Biochemist: The target is a bacterial endoribonuclease L-PSP: MLRVISTDKAPAAVGPYSQAIAAGGFLFVSGQIPLNPLTGELVTDFEGACRQSLENLFAVVAAGGSSLDNIVKVNIYVRDMGKFSILNEIYMTYFKEHKPARAVVEVSNLPKNAPVEMEAVAIIP

The starting design is a nanobody: QLQLVESGGGLVQAGGSMRLSCAASRNYGVLYMGWHRQAPGKQRELVAKILAKREYYADSVKGRFTISRDNTKNTVYLQMNSLKVEDTAVYYCAADFLDGPDPYWGQGTQVTVSS

The two are predicted to dock like this:
Amino acid sequence: MLRVISTDKAPAAVGPYSQAIAAGGFLFVSGQIPLNPLTGELVTDFEGACRQSLENLFAVVAAGGSSLDNIVKVNIYVRDMGKFSILNEIYMTYFKEHKPARAVVEVSNLPKNAPVEMEAVAIIP
Amino acid sequence: QLQLVESGGGLVQAGGSMRLSCAASRNYGVLYMGWHRQAPGKQRELVAKILAKREYYADSVKGRFTISRDNTKNTVYLQMNSLKVEDTAVYYCAADFLDGPDPYWGQGTQVTVSS
């Protein structure tokens, strides 16, 4: 059975998508750009943007009944692969012992011209 | 093509009330809608904005202005009460959408408050 996940602790779904869908013991989390969920403003400095995207992602994961330790896949999209080492520095402050499968891909653009976007799959315990 | 249609401006006496409205031609992908104003010789400033669950107001208008949204019409309203001469400005509707980096702006509507 499908469960639609919605939380005000992450940016609202404002189009034909859900923040996340729970199905078959898995949680599929939509891409998170670094919007501040309280103000609606985009965080544009790369370090802060990585933090905001991760925090949005984790807020949706928690709302889905899962946790950071149950995330199994993270897909990351960046506009500038030259910032990969900065991305890793921020990322490893969250994923210390638990290390999901991961891809990082450079893209020509993202919604709001965001510097980064992250999506994830998690297990629902 | 996105269109923002503003209405409701005009001349009003100090202490009076006025309601502005702004209709967007598209109802999905909107992060927030709001109002900015620009008085002669001044920079454009935020007056109020509305997100899904939150309203924000400039300090100068708190308690006097109320922003609201009719989701069925994709329309935002600015109710302006207890108007002061210093509220005189061109008021611009703004809508921020996911598909672009910058908000869309209306053409502006003049609000003139006479003493």

How does it sit?

Structural biologist: Every structure and outcome here comes from computer prediction, not from an assay. Numbering runs sequentially along each chain, without an antibody scheme.

The nanobody lies across target loops. In CDR1, Gly29 hydrogen-bonds backbone to backbone with target Val14, and Leu31 rests among target Val14, Leu35 and Lys112. CDR2 follows the target's Leu38 to Glu41 stretch and reaches its Asp8. In CDR3, Asp96 forms a salt bridge with target Lys112, which also hydrogen-bonds to the backbones of binder Leu98, Gly100 and Pro101.

Biochemist: What happens in the first round, with Y32N/Y56R?

Structural biologist: Binder Tyr32 grazes target Gly40 and Glu41, while Tyr56 leans on target Leu38 and hydrogen-bonds to its backbone. The pair ranks worse, so the starting design remains the parent sequence. No reliable pose emerges to show which mutation is responsible.

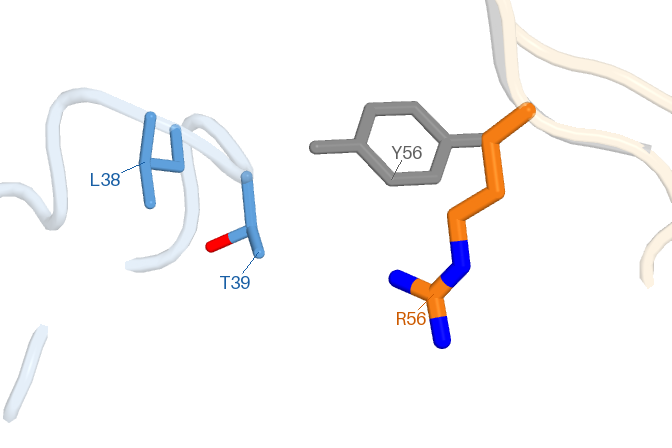
Y56R, overlaid on the parent's pose near target Leu38 and Thr39, with the old side chain gray, the new one orange and target residues blue. Only one of the repeated predictions is pictured each time, with dashes for its possible hydrogen bonds; only those that persist from model to model count as bonds in the text.

Biochemist: And Y32W/F97Y?

Structural biologist: Tyr32 has that light contact, and binder Phe97 just brushes target Lys112. This variant ranks far better and becomes the parent sequence. Trp32 skims target Thr39, Gly40 and Glu41, and Tyr97 stays marginal. These contacts don't explain so large a gain, and neither mutation can be credited alone.

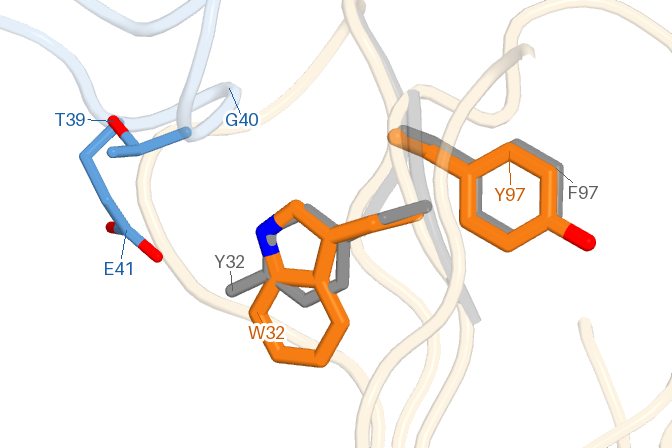
Y32W/F97Y, with target Thr39, Gly40 and Glu41.

Biochemist: What about L31R/R54K?

Structural biologist: Leu31 nestles against target Val14, Leu35 and Lys112, and binder Arg54 lies against target Leu38. The calculation strongly disfavors the pair and gives no dependable pose. Arginine at 31 would put positive charge in a greasy patch beside a lysine, a plausible cause, though R54K may contribute.

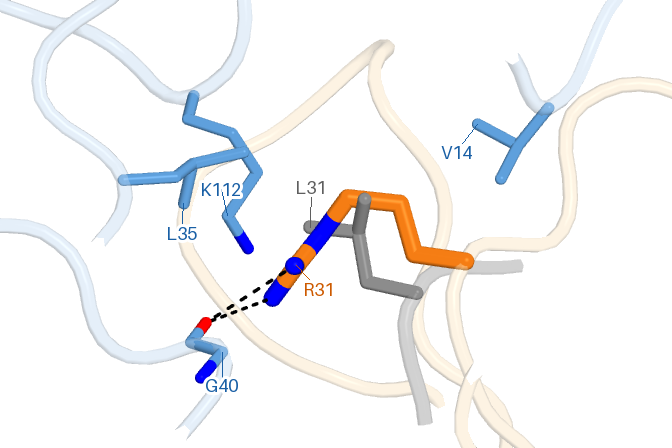
L31R among target Val14, Leu35, Gly40 and Lys112.

Biochemist: How does Y56R do alone?

Structural biologist: Tyr56 hydrogen-bonds to the backbone of target Leu38. The variant ranks about the same and is not kept. Arg56 rests on target Thr39, while binder Arg54 gains hydrogen bonds to the backbones of target Asp8 and Pro37, perhaps compensating. That casts suspicion on Y32N in the first round, although the parent sequence differs.

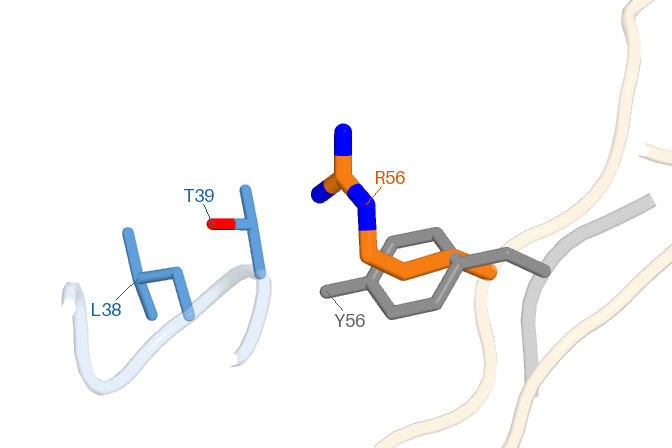
Y56R beside target Leu38 and Thr39.

Biochemist: What does G29I/L31M do?

Structural biologist: Gly29 makes the backbone bond to target Val14, and Leu31 occupies the adjoining hydrophobic patch. The pair is expected to reduce affinity sharply, and the nanobody's placement becomes uncertain. Isoleucine may crowd the close backbone approach that glycine allows, or flexible methionine may fit the patch poorly.

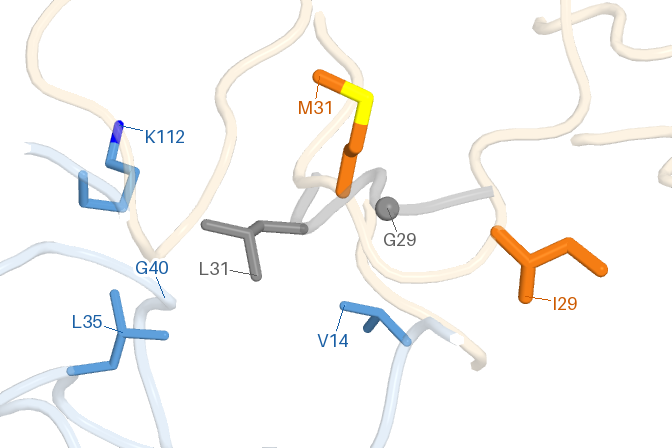
G29I/L31M, overlaid on the parent's pose near target Val14, Leu35 and Lys112.

Biochemist: And D96Y/P101H, in CDR3?

Structural biologist: Asp96 pairs with the charge of target Lys112. Pro101 bonds to that lysine through its backbone and touches target Asn113. This ranks far worse, with no trustworthy pose. Losing the salt bridge is a likely cost, and replacing proline may also loosen the loop.

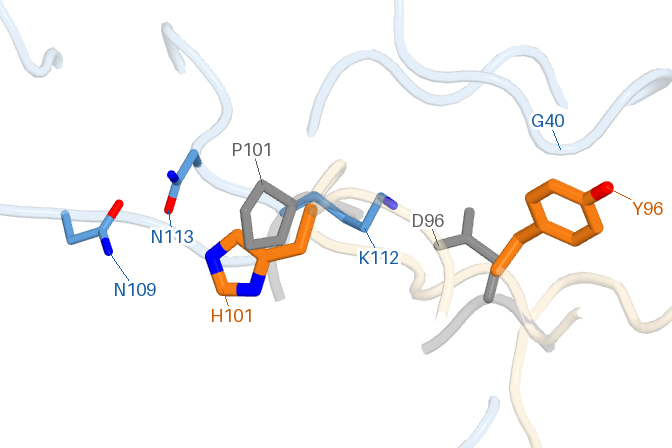
D96Y/P101H, overlaid on the parent's pose near target Lys112 and Asn113.

Biochemist: What about D96E alone?

Structural biologist: It lengthens the acid paired with target Lys112 by one methylene, and it ranks far worse. Yet Glu96 keeps the salt bridge and presses against the lysine, and binder Arg54 gains a bond to the backbone of target Pro37. The contacts don't account for the drop; possibly the extra length strains CDR3's fit around the lysine.

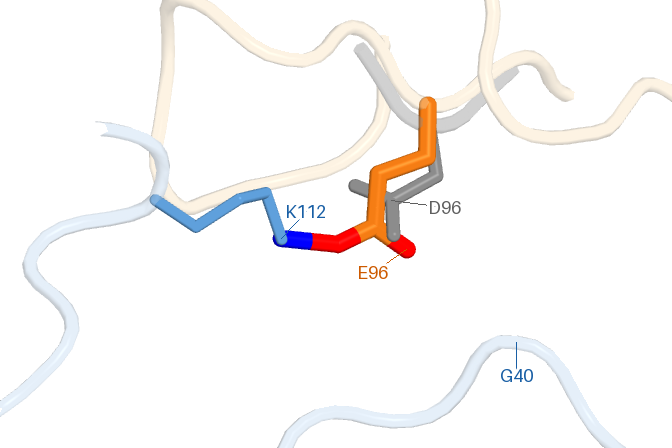
D96E beside target Gly40 and Lys112.

Biochemist: How does W32N/L51N fare?

Structural biologist: Trp32 lightly meets the target's Thr39 to Glu41 stretch, and binder Leu51 sits against that threonine. The pair is heavily disfavored by the calculation, and no clear binding mode appears. Small polar asparagines probably offer this loop too little nonpolar surface, though their effects can't be separated.

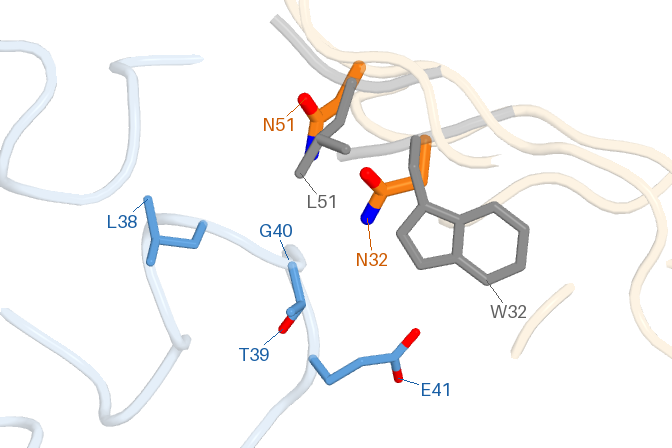
W32N/L51N, overlaid on the parent's pose near target Leu38 through Glu41.

Biochemist: And D96L?

Structural biologist: This replaces the acidic partner of target Lys112 with a hydrocarbon of similar shape. It is expected to reduce affinity greatly, and the pose is unresolved. Leucine cannot make the salt bridge. Taken with D96E, this suggests that the position needs both aspartate's charge and its short reach.

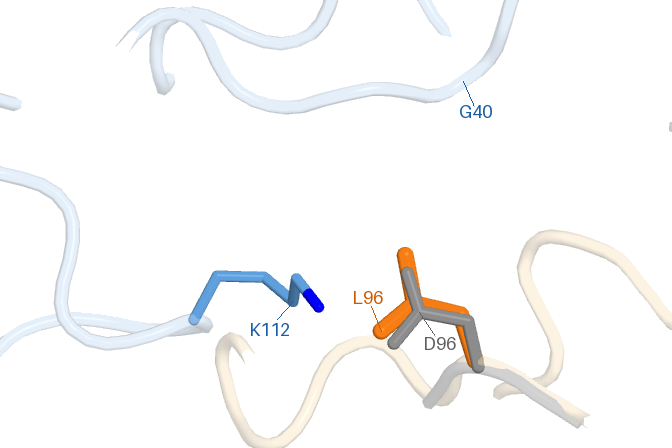
D96L, overlaid on the parent's pose near target Gly40 and Lys112.

Biochemist: What comes of L31F/K53N?

Structural biologist: Leu31 contacts target Val14, Leu35 and Lys112, while binder Lys53 forms a salt bridge with target Asp8. The variant ranks far lower and cannot be placed reliably. A rigid ring may be too bulky at 31, but the loss of the charge pair could matter too.

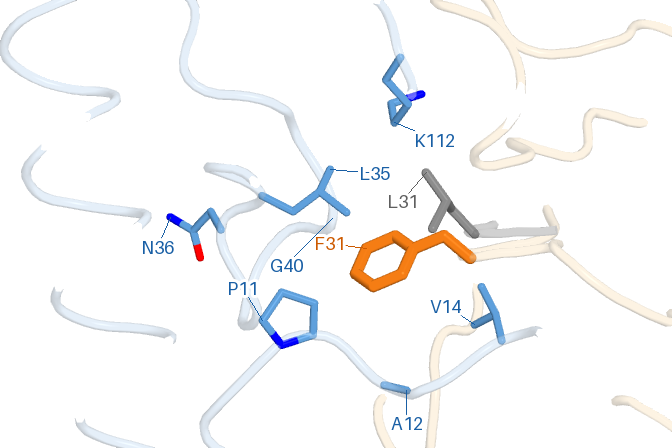
L31F among target residues including Val14, Leu35 and Lys112.

Biochemist: And G29F/W32H?

Structural biologist: Gly29 bonds to the backbone of target Val14, and Trp32 brushes the loop around target Gly40. The calculation strongly disfavors this pair, leaving its contacts uncertain. Both bulky replacements for Gly29 accompany large drops, consistent with tight space there, though neither comes alone.

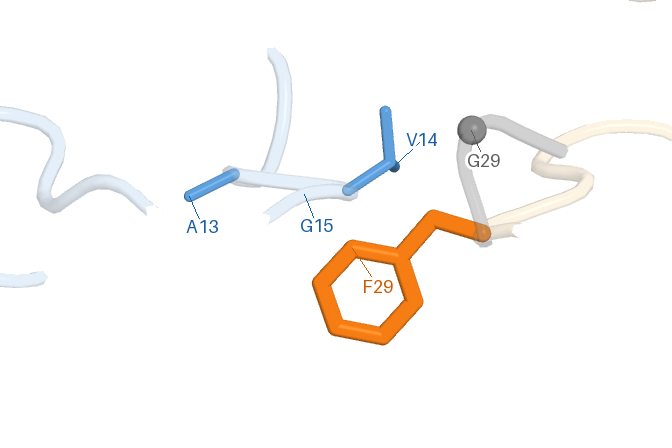
G29F, overlaid on the parent's pose near target Ala13, Val14 and Gly15.

Biochemist: What about L31Y/P101T?

Structural biologist: Leu31 sits in its hydrophobic patch, and Pro101 meets target Lys112 and Asn113. The result ranks far worse, without a credible pose. Tyrosine may overfill the patch, as phenylalanine might, and threonine may relax a turn that proline holds.

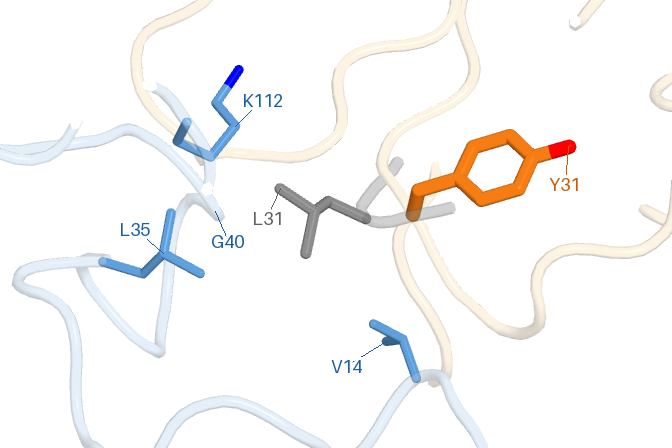
L31Y, overlaid on the parent's pose near target Val14, Leu35 and Lys112.

Biochemist: How does L31I/K53S do?

Structural biologist: Leu31 again starts against target Val14, Leu35 and Lys112, with Lys53 paired to target Asp8. This combination is expected to enhance affinity and becomes the parent sequence. Ile31 contacts target Leu35, Gly40 and Lys112. Ser53 makes no lasting contact, but binder Arg54 takes over the salt bridge to Asp8. A compact, branched hydrocarbon seems to suit position 31, and Lys53 appears dispensable, though either mutation could supply the gain.

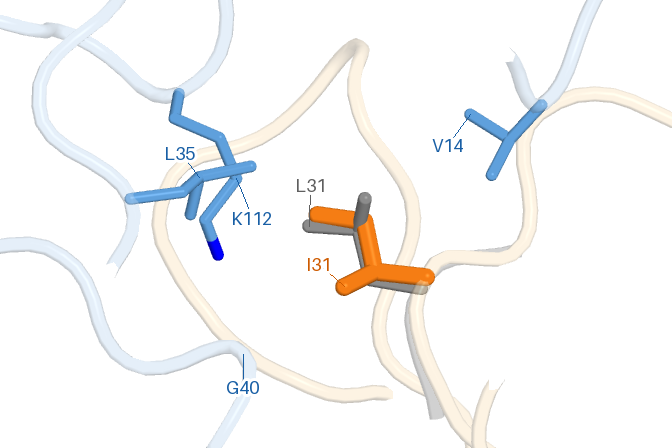
L31I among target Val14, Leu35, Gly40 and Lys112.

Biochemist: And K49G/Y56I?

Structural biologist: Binder Lys49 hydrogen-bonds to the backbone of target Thr39 and forms a salt bridge with target Glu41. Tyr56 rests on target Leu38 and bonds to its backbone. The pair ranks far lower. Neither new residue holds a steady contact, and CDR2 adjusts: Leu51 meets target Gly40, and Arg54 trades its salt bridge for a bond to the backbone of target Leu38. Losing the lysine's polar anchoring is a likely cause, though Y56I may share the blame.

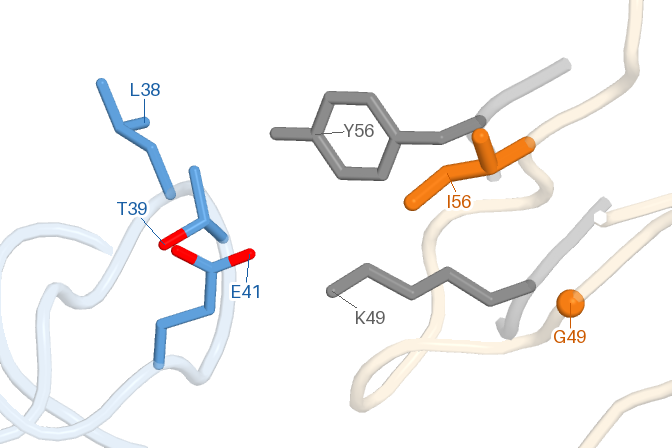
K49G/Y56I, with target Leu38, Thr39 and Glu41.

Biochemist: What does Y56L do alone?

Structural biologist: It removes the tyrosine that lies on target Leu38 and bonds to its backbone. The mutation is favored by the calculation and joins the parent sequence. Leu56 settles against target Thr39, while binder Arg54 loses its bridge to target Asp8 and binder Pro101 its contact with target Asn113. Arginine at 56 also reaches Thr39 without any gain, so the benefit may lie in leucine's compact, nonpolar fit.

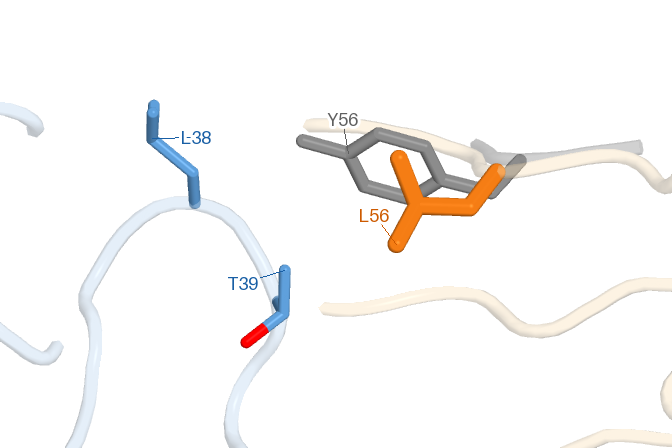
Y56L beside target Leu38 and Thr39.

Biochemist: What about L56F/G100E?

Structural biologist: Leu56 touches target Thr39, and the backbone of Gly100 bonds to target Lys112. This variant ranks lower. Phe56 contacts target Leu38 and Thr39, and Glu100 keeps the backbone bond. However, binder Leu98 loses its backbone pairing with Lys112, while binder Tyr97 gains a backbone bond to that lysine. The cost may come from this shift in CDR3 or from restoring a ring at 56.

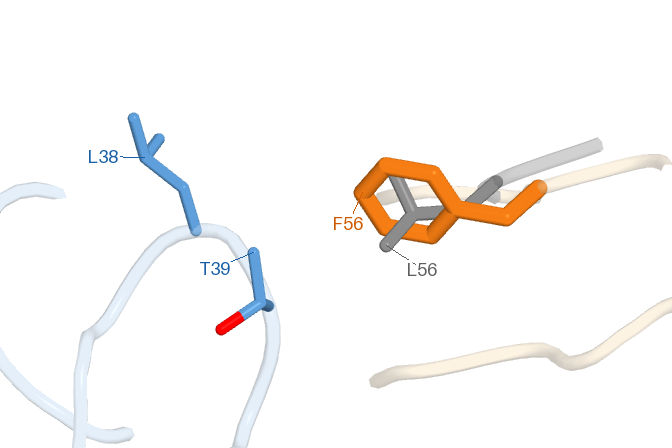
L56F beside target Leu38 and Thr39.

Biochemist: And L51F/D102W?

Structural biologist: Leu51 lies against target Thr39, and binder Asp102 only grazes target Lys112. The pair is expected to reduce affinity substantially, and no convincing pose results. Phenylalanine may crowd the target loop, while tryptophan adds bulk and removes a negative charge near the lysine; either could be responsible.

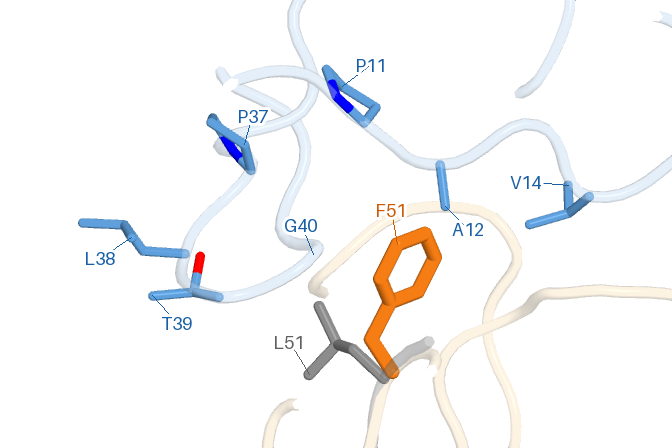
L51F, overlaid on the parent's pose near target residues including Leu38, Thr39 and Gly40.

Biochemist: Which design ranks highest overall?

Structural biologist: The one carrying L31I/Y32W/K53S/Y56L/F97Y. It ranks far better than the start, and its interface is predicted with confidence.

Its sequence is: QLQLVESGGGLVQAGGSMRLSCAASRNYGVIWMGWHRQAPGKQRELVAKILASRELYADSVKGRFTISRDNTKNTVYLQMNSLKVEDTAVYYCAADYLDGPDPYWGQGTQVTVSS

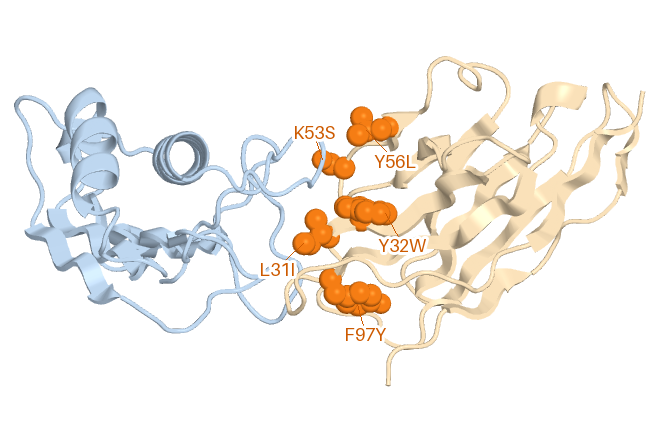
The whole final complex, with the target pale blue, the binder pale orange and side chains that differ from the start as orange spheres.

Biochemist: So what does this target want from a binder?

Structural biologist: The predictions favor a close fit around target Lys112, with a salt bridge from binder Asp96 and backbone hydrogen bonds from Leu98, Gly100 and Pro101. Leu98 also covers target Val14, Tyr17 and Pro111. The case for aspartate at 96 is especially clear, since both a longer acid and a neutral replacement are strongly disfavored on their own.

In CDR1, they favor glycine at 29 against the backbone of target Val14, a branched aliphatic residue at 31 beside target Leu35, and a large aromatic at 32, where tryptophan rests on target Gly40 in the final model. In CDR2, they favor Lys49 for target Glu41 and the Thr39 backbone, leucines at 51 and 56 against that threonine, and Arg54 along target Leu38. The salt bridge to target Asp8 appears optional.

The calculations argue against bulk at binder position 29, rings or positive charge at 31, smaller polar residues at 32, and giving up Lys49, Leu51 or Pro101. Those warnings rest on paired mutations, so they are less certain than the predicted preferences for Asp96 and Leu56.